Designing a minibinder for a DUF1285 domain-containing protein

How does a small helical protein grip a surface where aromatic and aliphatic side chains lie among charges and polar loops? Covering the greasy groups releases water, but any polar group buried with them needs a new partner. That was the problem posed by our target, a DUF1285 domain-containing protein from unclassified Spirochaetota.

The target sequence: MTDYPEIPEEIKEMMLEGTLSDEIFLDKEGRWFHNGQPFLNEKIIDFFNKSINVTADGQYVIHYSNFTYPIRVEDTPLFVTGVRFEGFGSFERIFINLSDGECEELNINTLYYGDNNALYCRVKNGKMPARFMRSPSFYILERLEEEQDGSYSLRLCGQKVELKKGDKYEKTF

The starting binder, 63 residues long: MKISDISPRFLGIFVEIYKSGDFDSFEELREFLREFYSGQFSDEEIEKLFRVAKREIRREERR

This is the structural model for those sequences.
């Protein structure tokens, strides 16, 4: 398990002491801030989105080459920016584009919703949550069915998948 | 917040950004730093940080 980035010990000490001078913050809308000032440069925003990672103990970081630095994430570190459906019925496959510029197959069994009615999934082999942006959320939720007991399900990939509320139920990863 | 407090720890990410090829020139790096630290450092302090970052990039290019 040497694939996880590690925060340098100096930085960890500063975090514990409250003396770390540069706060990098990612809000729930996917906007980046440095000490409360928003990033406006698209190349820098793209670099930060591509550099998000997580330590073995669950701390979100920017990691590139030998550089590792902690970030504060308000909701999710990644966002689903697009969705594409291929195939039919039990052969249907769903691919998602992420805010880091990568594409992967949606694991439909990781779908859940939050208090704000936002749609979420797990990505990067379950390592990180991602929030769906409005457009890709709409295309998934077109498959929504309300059951007689008031619960919600989605007809995806030839399966009926229960859409669970993430903050009220234990999630299996 | 002192410029020296951020120089060795956070400066490295600017060096890595430049090395990734995302910037077309050192002038673009300078403009990013002005935007990134706007309202936090004076223009003179930002220029000083830029020169330090540029020097570090040049040093790593020679390794």
């Amino acid at each position: 398990m040497t694939d996880y980035p590690e925060i340098p010990e100096e930085i960890k000490e500063m975090m514990l002491e409250g003396t770390l001078s540069d706060e990098i913050f990612l809000d729930k809308e996917g906007r980046w801030f440095h000490n409360g000032q928003p990033f406006l440069n698209e190349k820098i925003i793209d670099f930060f989105n591509k550099s998000i990672n997580v330590t073995a103990d669950g701390q979100y970081v920017i990691h590139y080459s030998n550089f590792t630095y902690p970030i504060r994430v308000e909701d999710t570190p990644l966002f689903v920016t697009g969705v594409r459906f291929e195939g039919f019925g039990s052969f249907e496959r769903i691919f998602i584009n992420l805010s880091d510029g990568e594409c992967e197959e949606l694991n439909i069994n990781t779908l859940y919703y939050g208090d704000n009615n936002a749609l979420y999934c797990r990505v990067k082999n379950g390592k990180m949550p991602a929030r769906f942006m409005r457009s890709p959320s709409f295309y998934i939720l077109e498959r929504l069915e309300e059951e007689q007991d008031g619960s919600y399900s989605l007809r995806l990939c030839g399966q009926k998948v229960e859409l669970k509320k993430g903050d009220k139920y234990e999630k299996t990863f | 917040m002192k410029i020296s407090d951020i120089s060795p720890r956070f400066l490295g990410i600017f060096v890595e950004i430049y090395k990734s090829g995302d910037f077309d020139s050192f002038e673009e790096l300078r403009e990013f730093l002005r935007e990134f630290y706007s309202g936090q450092f004076s223009d003179e302090e930002i220029e000083k940080l830029f020169r330090v970052a540029k020097r570090e990039i040049r040093r790593e290019e020679r390794r």

All structures and binding effects here were computed, not measured. Each trial mutated the baseline, meaning the best design so far.

The first trial made F10R and E16Q in the binder's first helix. Basically, the pair pushed predicted binding downward. F10 had rested against target D22, I24 and Y69, and E16 against target Y64. The variant had no reliable pose, so we can only suspect that a charge was a poor substitute for the ring.

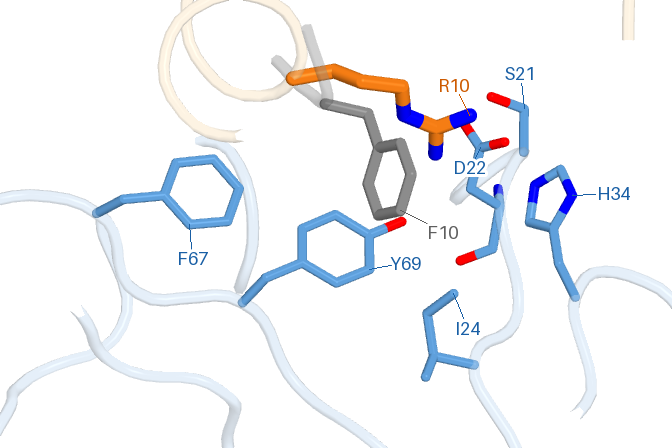
F10R overlaid on the earlier pose near target D22, I24 and Y69, with the old side chain gray, the new one orange and target residues blue. Dashes in these pictures mark polar contacts in a single prediction; the text goes by what most predictions agree on, which may be fewer bonds.

Next came R9I and F10W. Against the baseline, they likely won on predicted binding. Isoleucine met target F67 and Y69, where arginine had touched I11. Tryptophan kept phenylalanine's partners and also reached target F48. Both plausibly buried more nonpolar surface, and both were carried forward.

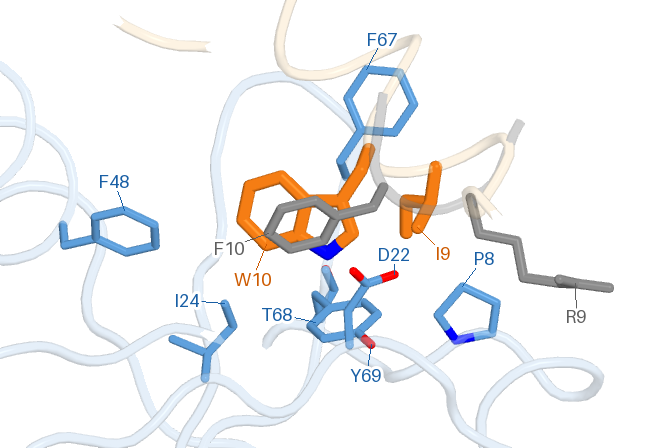
R9I and F10W with target D22, I24, F48, F67 and Y69.

The variant with E35D in the second helix and S38P in the following loop looked like a worse binder in the prediction. E35 had hydrogen-bonded to the backbone of target L40 and N41, while S38 had grazed target Q37. Neither replacement held a steady contact, the pose shifted, and binder Q40 lost its hydrogen bonds to target H34 and N35.

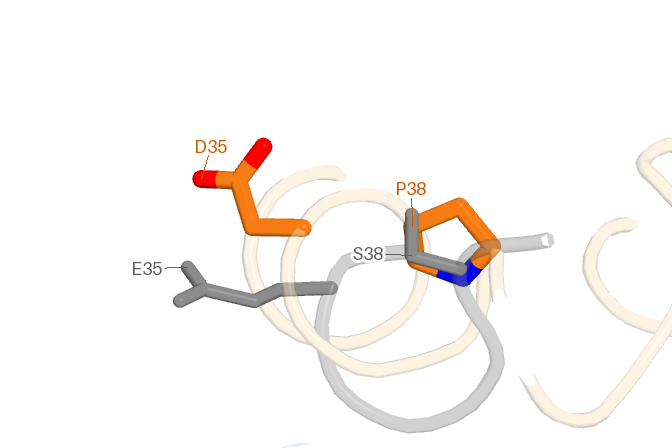
E35D and S38P, with the old binder overlaid on the new pose.

E35D was then paired with A53V in the third helix. Predicted binding was judged better, and both were kept. This time the shorter acid retained the bonds to the target's L40 and N41 backbone, suggesting that proline had caused the earlier trouble. Position 53 had no steady contact before or after, and the contacts did not explain the gain.

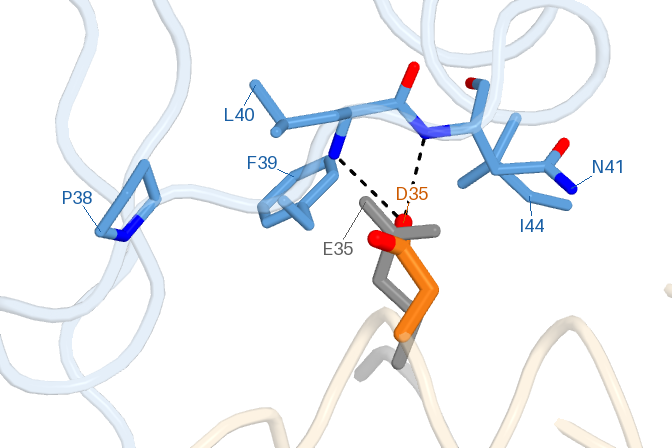
E35D with target F39, L40, N41 and I44.

W10K and D35H pushed predicted binding sharply downward, leaving no trustworthy pose. Together they removed the ring lying against target I24, F48 and Y69 and the acid holding the target backbone. Either loss could have been responsible.

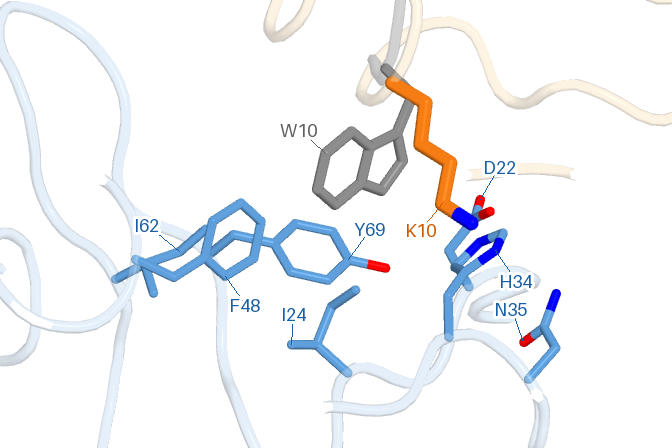
W10K overlaid on the earlier pose near target D22, I24, F48 and Y69.

Against the baseline, the loop mutations S7P and D22L were predicted to win by a wide margin. Proline, like serine, only brushed target S21 and D22. Leucine kept the backbone hydrogen bond to target K43 and added packing against K43, I44 and F47. That hydrophobic cover seemed the likelier cause, though it was not tested alone. Both joined the baseline.

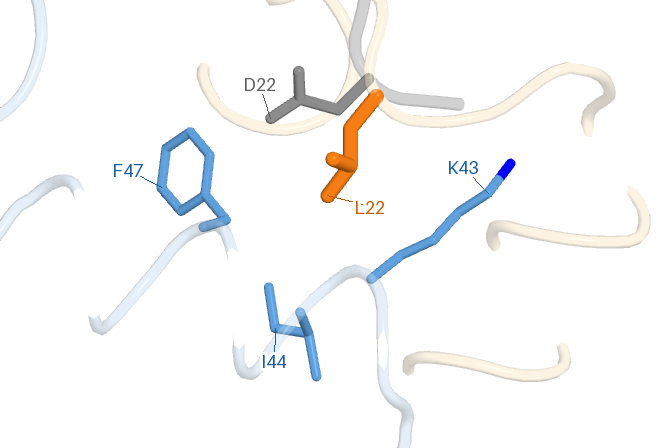
Binder D22L with target K43, I44 and F47.

The variant with I17T, in the first helix, and D35F looked like a far worse binder in the model. Threonine kept target F47 but exchanged I44 for Y64. Phenylalanine, whose ring cannot replace a carboxylate's hydrogen bonds, merely skimmed target N41. Both changes may have put the wrong polarity in place.

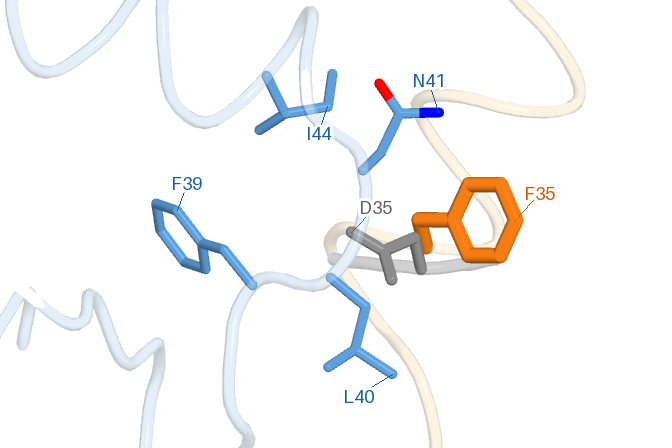
D35F with target F39, L40, N41 and I44.

S20I, in the first helix, came with S38N, and computed binding was judged worse. Isoleucine added target F47 to serine's contact with Y64, while asparagine stayed at the fringe near target Q37. Elsewhere, hydrogen bonds from binder W10 to target Y69 and from binder E16 to target S65 disappeared, perhaps outweighing the extra packing.

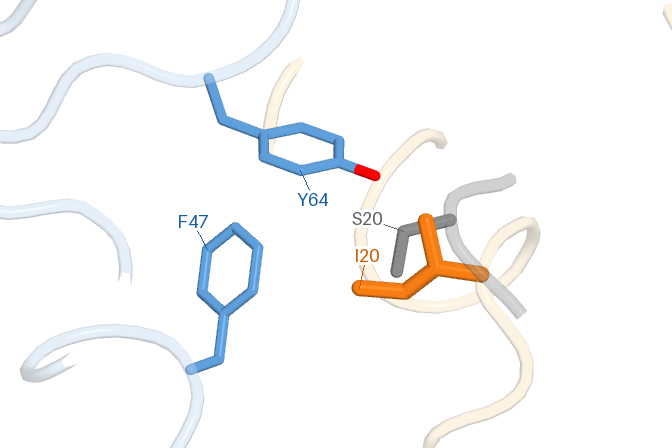
S20I with target F47 and Y64.

Basically, W10L and L22D drove expected binding far downward. Leucine at 10 touched only target D22, giving up I24 and Y69. Aspartate at binder position 22 kept the backbone bond but shed the packing against target K43, I44 and F47. Two hydrophobic patches had apparently been weakened at once.

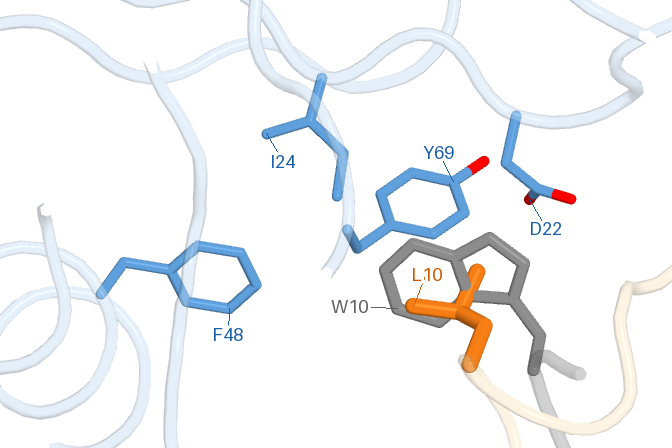
W10L with target D22, I24, F48 and Y69.

Against the baseline, E16D and I17Y lost heavily on predicted binding. The shorter acid stayed against target F67 but no longer bonded to S65. Tyrosine touched target F47 and F48 instead of I44 and F47. Too little reach at one position and too much bulk at the other were both plausible.

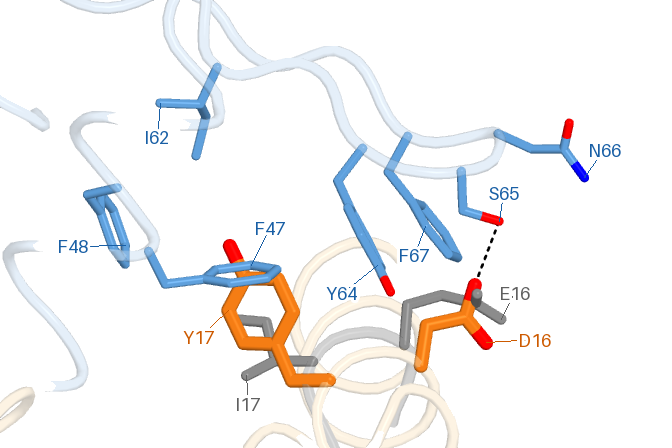
E16D and I17Y with target F47, F48, S65 and F67.

The F32V and F36H variant, altered in the second helix, looked much weaker in predicted binding. Valine still reached target I44 and added N41. Histidine kept target F39 and met Q37, but lost phenylalanine's contacts with I24 and H34, and the pose moved. Large nonpolar rings may have helped seat this helix.

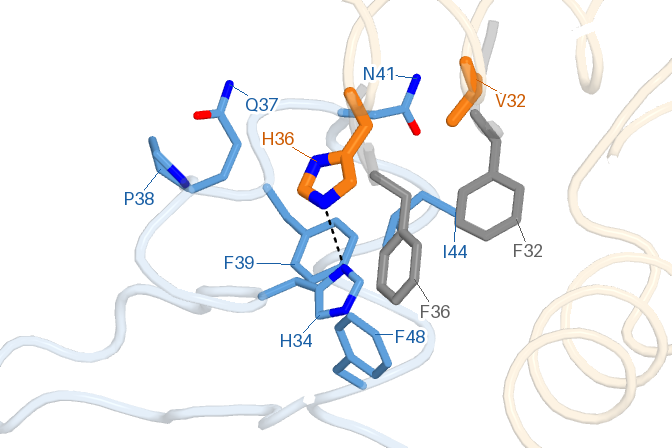
F32V and F36H with target H34, Q37, F39, N41 and I44.

When L22F and D35W were compared with the baseline, modelled binding was judged far worse. Phenylalanine traded target I44 for D46 and lost the backbone bond to K43. Tryptophan lay along target Q37, P38 and F39, without the bonds to L40 and N41. The added bulk apparently did not repay those hydrogen bonds.

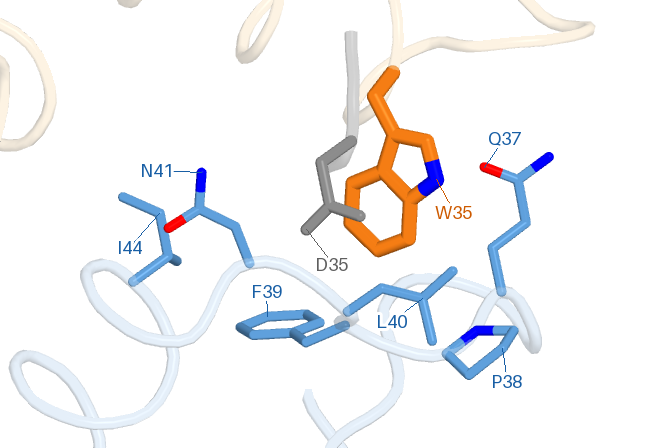
D35W with target Q37, P38, F39, L40 and N41.

I9L and I17R sent predicted binding steeply downward. In the baseline, I9 touched target I11 and Y69, and I17 touched target I44 and F47. A charge in the latter greasy patch was a natural suspect, but no dependable pose emerged to support the idea.

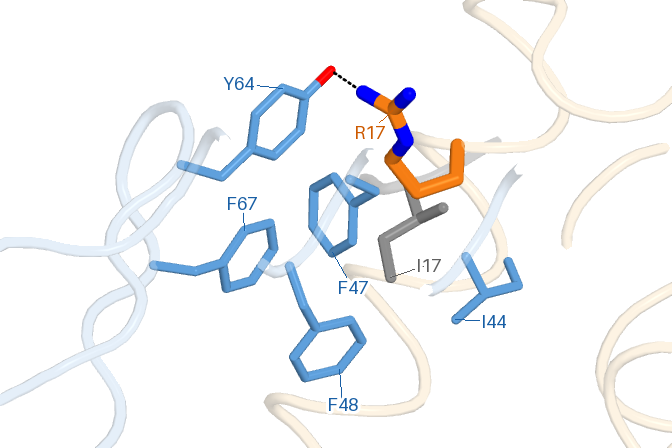
I17R overlaid on the earlier pose near target I44, F47 and F48.

Against the baseline, P7Y and D35Q were predicted to lose badly. The binder shifted, with tyrosine finding target I7, P8, I11 and M15. Glutamine bonded to the backbone of target P38 instead of L40 and N41, and binder W10 lost its bond to target Y69. The new contacts seemed to come at the expense of established ones.

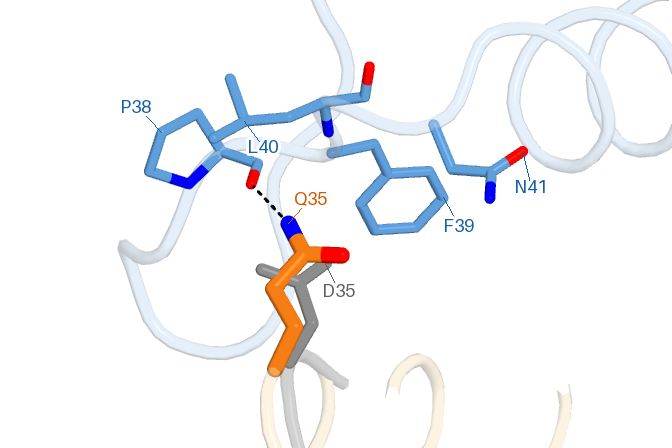
D35Q near target P38, F39, L40 and N41, with the old binder overlaid on the new pose.

The variant with the loop mutations I3A and L22I looked like a better binder in the prediction, and became the baseline. Position 3 made no steady contact either way, and isoleucine kept all of leucine's partners. Binder E16 gained target N66, and binder S20 gained target F47, hinting at a closer fit without showing which mutation produced it.

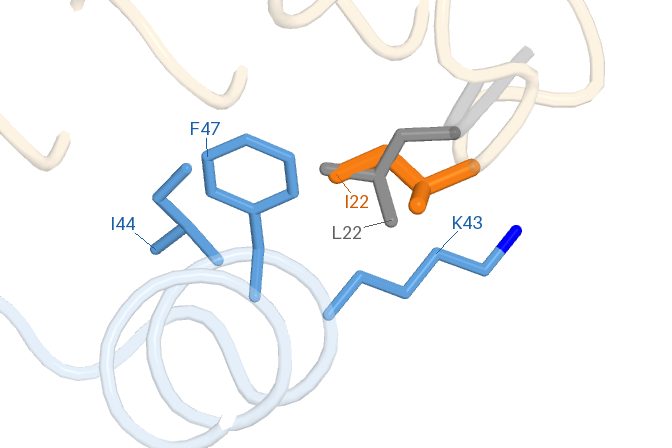
L22I with target K43, I44 and F47.

I9M was tried with E28A, in the second helix, and predicted binding was judged worse. Methionine added target P8 to I11 and Y69, but alanine abolished the salt bridge to target K43. Binder W10 also lost its bond to target Y69. These polar losses may have outweighed the added packing.

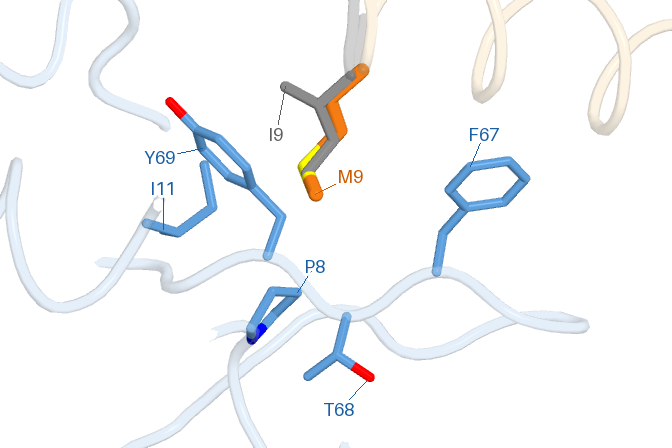
I9M with target P8, I11 and Y69.

The best design therefore carried I3A, S7P, R9I, F10W, D22I, E35D and A53V. It was predicted to bind far better than the start, with a confidently modelled interface.

Its sequence: MKASDIPPIWLGIFVEIYKSGIFDSFEELREFLRDFYSGQFSDEEIEKLFRVVKREIRREERR

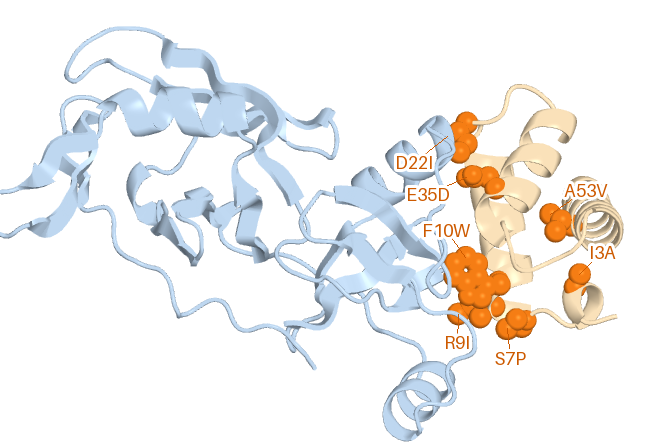
The whole final complex, with the target pale blue, the binder pale orange and side chains that differ from the start as orange spheres.

So what did this target want? The predictions favored tryptophan at binder position 10, packing against target I24 and Y69 and hydrogen-bonding to the latter, with isoleucines nearby at 9 and 13. They favored branched aliphatic side chains at 17 and 22 over target I44 and F47, and phenylalanines at 32 and 36. Around that core they favored acids: aspartate at 35 for the backbone of target L40 and N41, glutamate at 16 for target S65, and glutamate at 28 for target K43.

They disfavored charged or smaller residues at 10, polar or bulky ones at 17, rings or an amide at 35, and proline at 38. Because mutations came in pairs, each of these preferences remained an inference, but new packing repeatedly failed to improve predicted binding when the baseline's hydrogen bonds were lost along the way.